Side-chain replacements in an antibody Fv designed against AcpK

The target is the bacterial polyketide biosynthesis acyl-carrier protein AcpK: MTVDDIRSLIEQAVRQVVPGIGERRIDASDSLEALGADSMDRADIVMDVLAGMQLRVPLVETFGPRDIGELATRLHALSGQSAQRRG

The starting Fv has the sequence: VH: QVQLQQSGAEVKKPGESLKISCEASGYDLTFLKIGWVRQMPGKGLEWMGIIYLDYLFSRYSPPFQGQVTITADRSITTAYLEWSSLKASDTAMYYCARGKGTFPYIIFDPWGQGTLVTVSS VL: DIQMTQSPDSLAVSLGERATINCESSQTLLSSYNGKNYLAWYQQKPGQPPKLLISWASTRASGVPDRFSGSGSGTSFTLTISSLQAEDVAVYYCQQSKRRPITFGQGTRLEIK

The predicted pose of the binder on its target:
């Protein structure tokens, strides 16, 4: 699963979770906060994406990214770390 | 394949608490999602909420937020639907169903057999 | 919330004839990211739990006879039973998962004429 695949999952989860998002354009440089997500919405979004990646990591490991692009990169890196620990 | 077994029918009085269960069994139960669906007598299907068993994370449809609690026990792959104080209007058939499909698309397959809850004075 | 409205509420169809059930959504179910419609159909026979028939608006679930077909896109969808059988007596529900909360249509009762 590529970073672009993960970004697509994030954007789809945002449209499912965030009230009033409608057909608003979502860019990689957008933060979840700027798109209207509160902290509970962020948890929903990240949980949906982690489930779609079949990735089991603590939510605290997903903190730090400032926008969707950085979040996708972070989740991609965590998926690589998880595979190495299993293997 | 995945199979869902629900707890048996319940007859209760208003004000009583209740917890019904949905046990999942079968192949590949990782990343299991269990939704709960209400069907009032003679009525259609209403999505109540869903729980992600790996994260013990629940999400509710707005009419049910604060009205019921969805929990799970991962060690026995069982989801629960709980009321702290039943009302007569809670009389319904309650289904659990496994959320599946190509993420993030959620469809329900399979469904449990249903648990009939009757709340009357 | 996305509202799902089915029509008709009920219909009676002779054995071997075509049955058509419509579902309208208040918002588009078509995803610009994958080009797919987030719409499913379920069958609920008397006294039984619902059963998945169609996913992605048009993909039959495993074990579903090919007389069942789904079509449509965006906000308007159709379930068609090309040659009605006695075992098809049921209530049929459409369901969207494009946006939470997940919502179902009110159901369409199908009977033998």
């Amino acid at each position: 699963m590529t970073v672009d695949d993960i970004r697509s999952l994030i954007e789809q989860a945002v449209r499912q979770v965030v009230p009033g998002i409608g057909e608003r354009r979502i860019d990689a440089s957008d933060s979840l906060e700027a798109l209207g997500a509160d902290s509970m919405d962020r948890a929903d979004i990240v949980m949906d994406v982690l489930a779609g990646m079949q990735l089991r990591v603590p939510l605290v490991e997903t903190f730090g990214p400032r926008d969707i692009g950085e979040l996708a990169t972070r989740l991609h890196a965590l998926s690589g770390q998880s595979a190495q620990r299993r293997g | 394949q995945v199979q869902l077994q629900q707890s048996g029918a319940e007859v209760k009085k208003p004000g009583e608490s209740l917890k019904i269960s949905c046990e999942a069994s079968g192949y590949d139960l990782t990343f299991l999602k269990i939704g709960w669906v209400r069907q009032m007598p003679g009525k259609g299907l209403e999505w109540m909420g869903i729980i992600y068993l790996d994260y013990l994370f629940s999400r509710y449809s707005p009419p049910f937020q604060g009205q019921v609690t969805i929990t799970a026990d991962r060690s026995i792959t069982t989801a629960y639907l709980e009321w702290s104080s039943l009302k007569a209007s809670d009389t319904a058939m309650y289904y659990c169903a496994r959320g599946k499909g190509t993420f993030p698309y959620i469809i329900f397959d399979p469904w449990g057999q249903g648990t009939l809850v009757t709340v009357s004075s | 919330d996305i509202q799902m409205t089915q029509s008709p509420d009920s219909l009676a169809v002779s054995l071997g004839e075509r049955a058509t059930i419509n579902c309208e959504s208040s918002q588009t179910l078509l995803s610009s990211y994958n080009g797919k419609n987030y719409l499913a159909w379920y069958q609920q026979k008397p006294g039984q739990p619902p059963k998945l028939l169609i996913s992605w608006a048009s993909t039959r679930a495993s074990g579903v006879p090919d007389r069942f077909s789904g079509s449509g896109s965006g906000t308007s969808f159709t379930l068609t039973i090309s040659s009605l059988q006695a075992e098809d007596v049921a209530v049929y529900y459409c369901q969207q998962s494009k946006r939470r909360p997940i919502t179902f249509g009110q159901g369409t009762r199908l009977e033998i004429k």

Numbering runs sequentially along each chain. Binder residues are marked HC (heavy chain) or LC (light chain), and unmarked residues belong to the target. All structures and changes in binding described here come from computation, not experiment.

The site is largely helical. One stretch presents Leu9, Gln12, Arg15 and Gln16, while another sets the acidic Asp44 and Asp48 beside the nonpolar Met47, Leu50 and Ala51 and leads into a loop containing Leu55 and Arg56. The starting design is the first lead.

1. LC T28G removes a CDR-L1 side chain that only grazes Glu23. The predicted effect is weaker binding than in the current lead. LC Gly28 makes no stable contact. Elsewhere, LC Tyr33 gains Ser8, but LC Arg99 nears the like-charged Arg15, HC Phe31 loses Leu55, and HC Phe103 loses Leu9 and Val49. Glycine may loosen the loop and shift the fit.

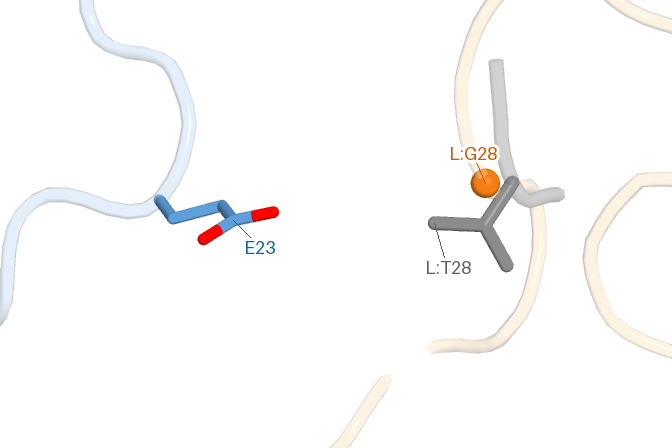
LC T28G near Glu23, with the old side chain gray, the new one orange and target residues blue, as in all close-ups. Throughout, dashed lines are the polar contacts of just the one model drawn; a bond that most other predictions lack is treated as absent in the text.

2. HC Y55I+F103L exchanges two aromatics for aliphatics. HC Tyr55 packs against Met47 and Leu50 and hydrogen-bonds to the Leu55 backbone, while HC Phe103 contacts Leu9, Asp48, Val49 and Gly52. Carrying both, the binder is predicted to be greatly impaired relative to the current lead. No reliable pose emerges. Hydrophobicity alone may not substitute for the rings, although the two effects cannot be separated.

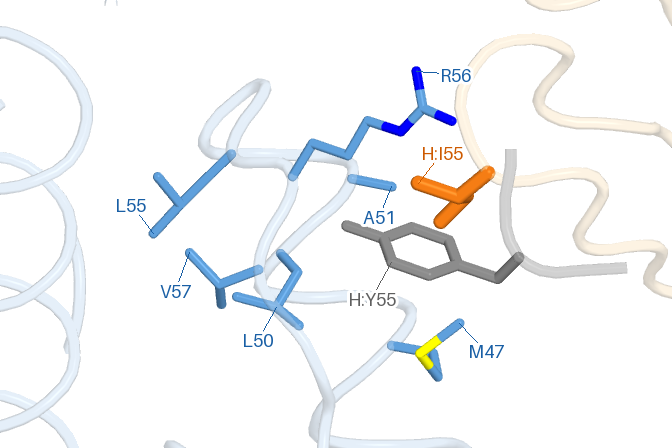
HC Y55I with Met47, Leu50, Ala51 and Leu55 to Val57.

3. HC Y55S changes the same tyrosine alone, putting its packing and backbone hydrogen bond to the test. It is expected to be a setback for binding. HC Ser55 retains only Met47. Serine also has a hydroxyl, but is presumably too short to reach the backbone or cover Leu50.

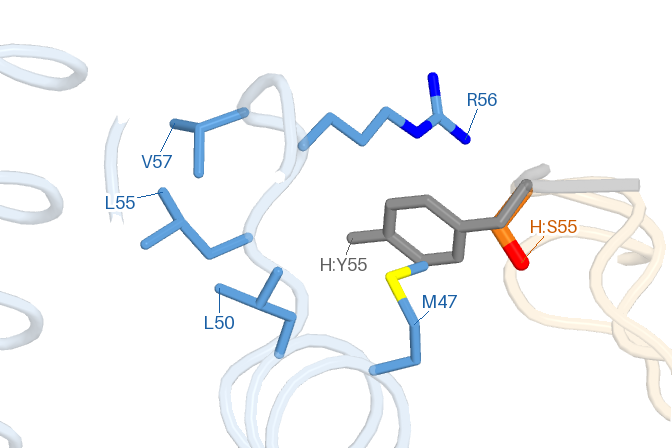
HC Y55S with Met47, Leu50 and Leu55 to Val57.

4. HC F31N + LC R99Q replaces a ring resting on Gln54 and Leu55 and an arginine that brushes Arg15 and Gln16. The computed effect is that binding weakens. The complex cannot be placed with confidence, so lost nonpolar packing at HC position 31 remains only a plausible cause.

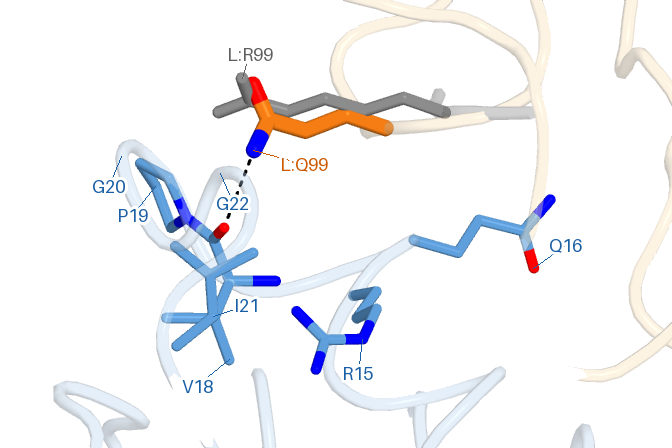
LC R99Q with Arg15, Gln16 and Val18 to Gly22.

5. HC R59K + LC Y38F alters an arginine that packs against and salt-bridges Asp44, and a tyrosine hydrogen-bonded to Gln12. This variant is predicted to bind less well than the current lead. Its pose is uncertain. Both changes look conservative, yet lysine lacks arginine's broad hydrogen-bonding group and phenylalanine lacks the hydroxyl, and either could matter.

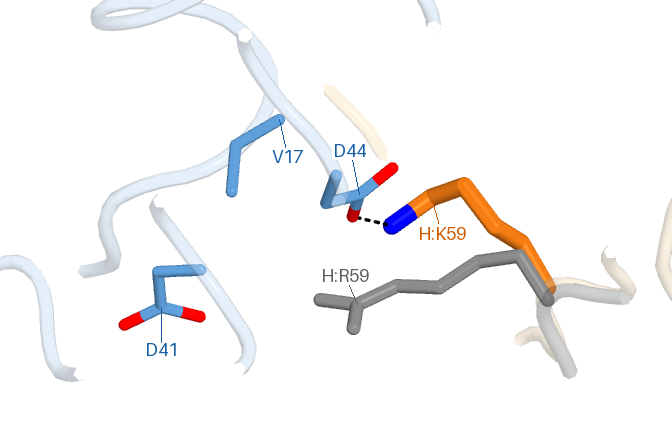
HC R59K with Val17, Asp41 and Asp44.

6. HC Y52W + LC R99S enlarges a tyrosine that hydrogen-bonds to Asp48 and packs against Ala51, and shortens the arginine near Arg15 and Gln16. The pair is a step back in modelled binding. HC Trp52 lies against Met47 without the Asp48 bond, and LC Ser99 has no lasting contact. HC Phe103 also loses Leu9 and Val49, and HC Pro104 loses Gln12, suggesting that the bulkier ring may disturb the fit.

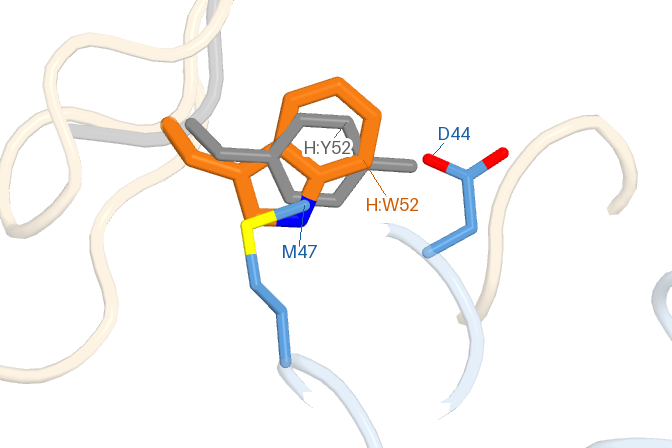
HC Y52W with Asp44 and Met47, the old binder laid onto the new pose.

7. LC K98L replaces a CDR-L3 lysine in marginal contact with Gln16 and Glu23. Binding is predicted to weaken. No dependable pose results, and such faint contacts explain little, though attraction to Glu23 may be lost.

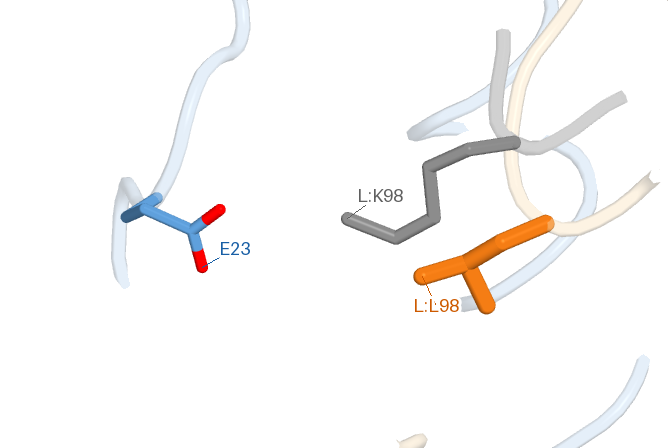
LC K98L beside Glu23.

8. HC Y55L+F57N changes the tyrosine on Met47, Leu50 and Leu55 together with the phenylalanine covering Ala43, Asp44 and Met47. With these replacements, predicted binding falls far below that of the current lead. The pose is unresolved. Removing both rings probably leaves the nonpolar patch around Met47 poorly covered.

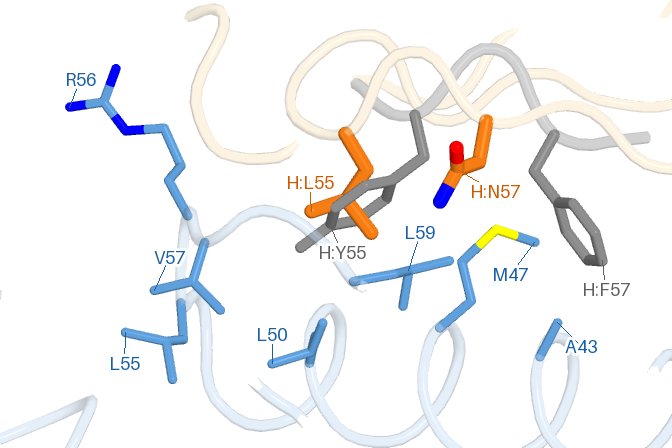
HC Y55L+F57N with Ala43, Met47, Leu50, Leu55 to Val57 and Leu59.

9. LC Y33K replaces a tyrosine that packs against and hydrogen-bonds to Arg15. For binding it is expected to be a wash, and the lead stays as it is. LC Lys33 instead packs against Glu11 and forms a salt bridge with it, apparently trading one useful interaction for another.

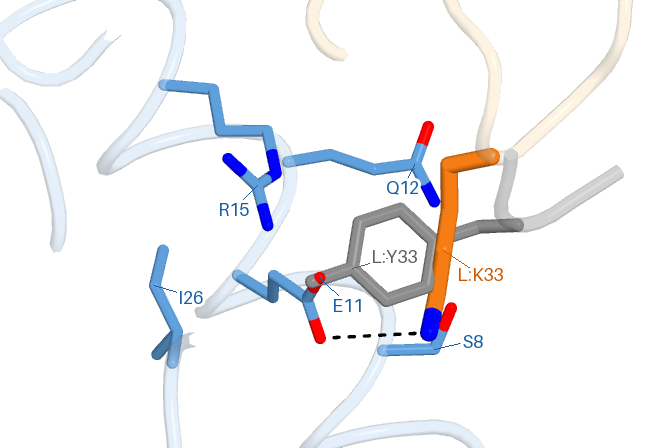
LC Y33K with Ser8, Glu11, Gln12, Arg15 and Ile26.

10. HC I106H changes a CDR-H3 residue with no stable target contact. The predicted effect is stronger binding, and this variant becomes the current lead. HC His106 makes no stable contact either. HC Phe103 takes over packing on Gln12 from HC Pro104, while the backbone bonds from HC Pro104 and LC Ser97 to Gln16 disappear. These shifts do not readily explain the gain, which may reflect loop shape.

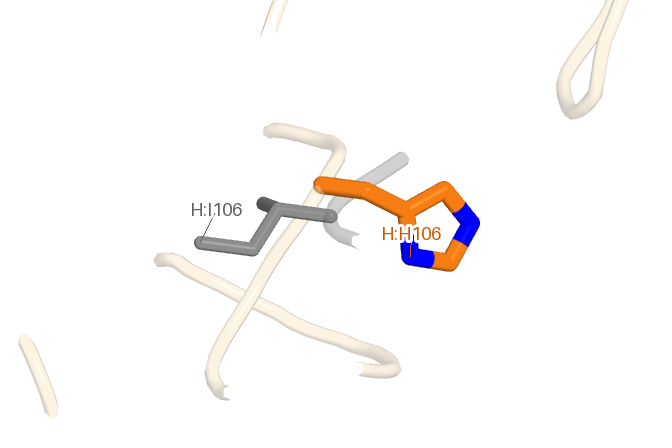
HC I106H, with no target residue close enough to draw.

11. HC K33R+K100R exchanges two lysines, neither steadily touching the target, for arginines. Carrying them, the binder is predicted to improve on the current lead, and both are kept. HC Arg33 just reaches Asp48 and Ala51, HC Arg100 remains out of contact, and framework HC Arg74 is no longer close to the like-charged Arg56. A better charge arrangement may contribute, but neither replacement can be credited alone.

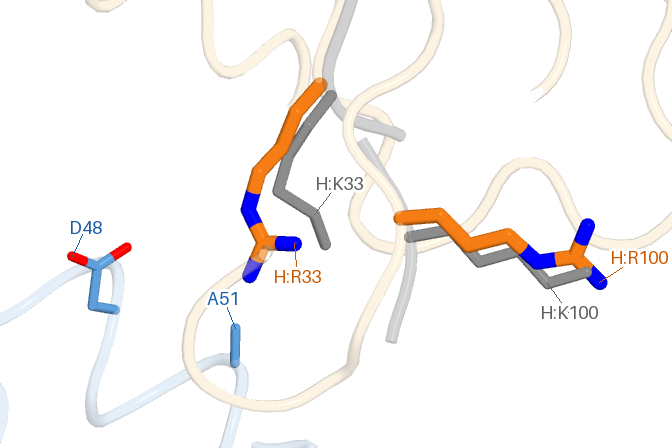
HC K33R+K100R with Asp48 and Ala51.

12. HC G99D+Y105L alters two CDR-H3 residues that lack persistent target contacts. The pair is an improvement in computed binding and is carried forward. Neither new residue makes a steady contact, but HC Pro104 regains its backbone bond to Gln16 and HC His106 now hydrogen-bonds to Gln16 too. The loop may be better positioned, enough to offset the return of HC Arg74 near Arg56.

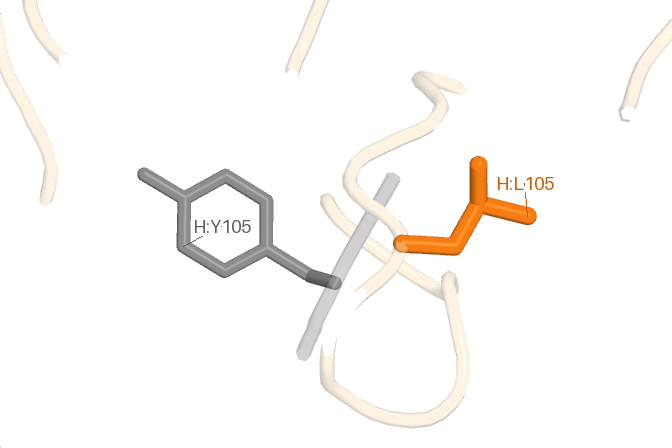
HC Y105L, the old binder laid onto the new pose, with no target residue close enough to draw.

13. HC Y55F + LC N34D removes the hydroxyl from a tyrosine that now packs against Met47 and Leu59 and bonds to the Val57 backbone, and makes acidic a residue grazing Gln12. The predicted result is weaker binding than in the current lead. HC Phe55 keeps only Met47, LC Asp34 still grazes Gln12, and LC Arg99 loses its bond to the Arg15 backbone. As with serine, the result suggests that ring and hydroxyl work together, though the added charge may share responsibility.

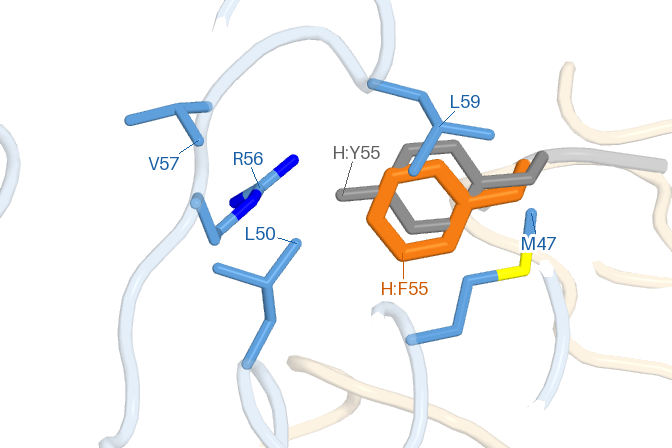
HC Y55F with Met47, Leu50, Arg56, Val57 and Leu59.

14. HC F103N + LC R99H replaces the ring lying on Leu9, Gln12, Ala13 and Asp48, and the arginine bonded to the Arg15 backbone. So modified, the binder is expected to be impaired relative to the current lead. LC His99 preserves the backbone bond. HC Asn103 hydrogen-bonds to Asp48 and touches Gly52 but abandons Leu9, Gln12 and Ala13, while the Asp48 salt bridge passes from LC Arg100 to HC Arg33. The new polar contacts seem not to repay the lost packing.

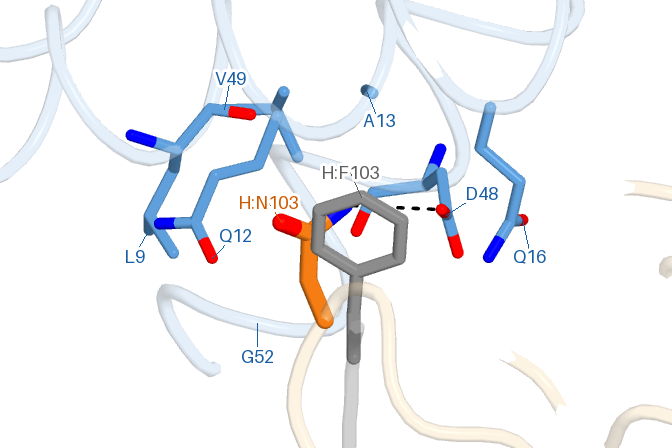
HC F103N with Leu9, Gln12, Ala13, Gln16, Asp48, Val49 and Gly52.

15. LC Y33F+R99G changes a tyrosine that now hydrogen-bonds to Glu11 and Arg15 and packs against both and Gln12, along with the arginine bonded to the Arg15 backbone. It is predicted to be a major setback for binding. LC Phe33 retains only packing on Glu11 and Gln12, LC Gly99 merely brushes Gln16, and LC Arg100 loses its packing on Gln16. Arg15 thus loses both partners. Since lysine at LC position 33 was tolerated earlier, the cost may lie in having no polar group there, in a looser CDR-L3, or in both.

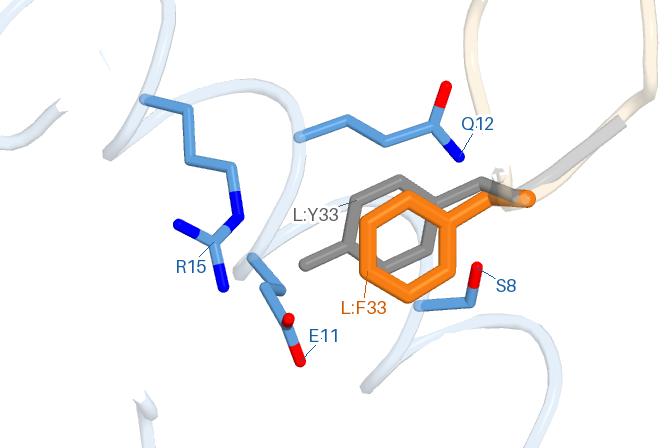
LC Y33F with Ser8, Glu11, Gln12 and Arg15.

The best design is variant 12, which carries HC K33R+G99D+K100R+Y105L+I106H and is predicted to bind far better than the start, with a confidently modelled interface: VH: QVQLQQSGAEVKKPGESLKISCEASGYDLTFLRIGWVRQMPGKGLEWMGIIYLDYLFSRYSPPFQGQVTITADRSITTAYLEWSSLKASDTAMYYCARDRGTFPLHIFDPWGQGTLVTVSS VL: DIQMTQSPDSLAVSLGERATINCESSQTLLSSYNGKNYLAWYQQKPGQPPKLLISWASTRASGVPDRFSGSGSGTSFTLTISSLQAEDVAVYYCQQSKRRPITFGQGTRLEIK

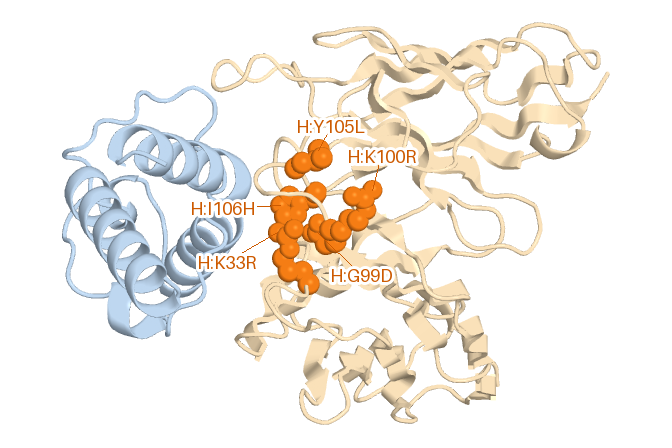
The final complex, with the target pale blue, the binder pale orange and side chains that differ from the start as orange spheres.

The predictions favor aromatic cover on the target's nonpolar patches: HC Tyr55 and HC Phe57 around Met47, HC Phe103 over Leu9 and Ala13, and HC Phe31 against Ala51 and Leu55. HC position 55 appears to need both a ring and a hydroxyl that reaches the target backbone.

They also favor charged and hydrogen-bonding partners for the polar surface. HC Arg59 pairs with Asp41 and Asp44, LC Arg100 with Asp44 and Asp48, and HC Asp54 with Arg56, while HC Tyr52 bonds to Asp44 and Asp48. Gln16 is held by HC His106 and by backbone groups of both CDR3 loops. Near Glu11 and Arg15, LC position 33 suits a long side chain with a polar tip.

Shrinking the contact aromatics, deleting their hydroxyls and introducing glycine into the light-chain loops are disfavored, although much of this evidence comes from paired replacements. The predicted gains arise where the original residues make no steady contact, in CDR-H3 and at HC position 33, with the main contact residues left in place.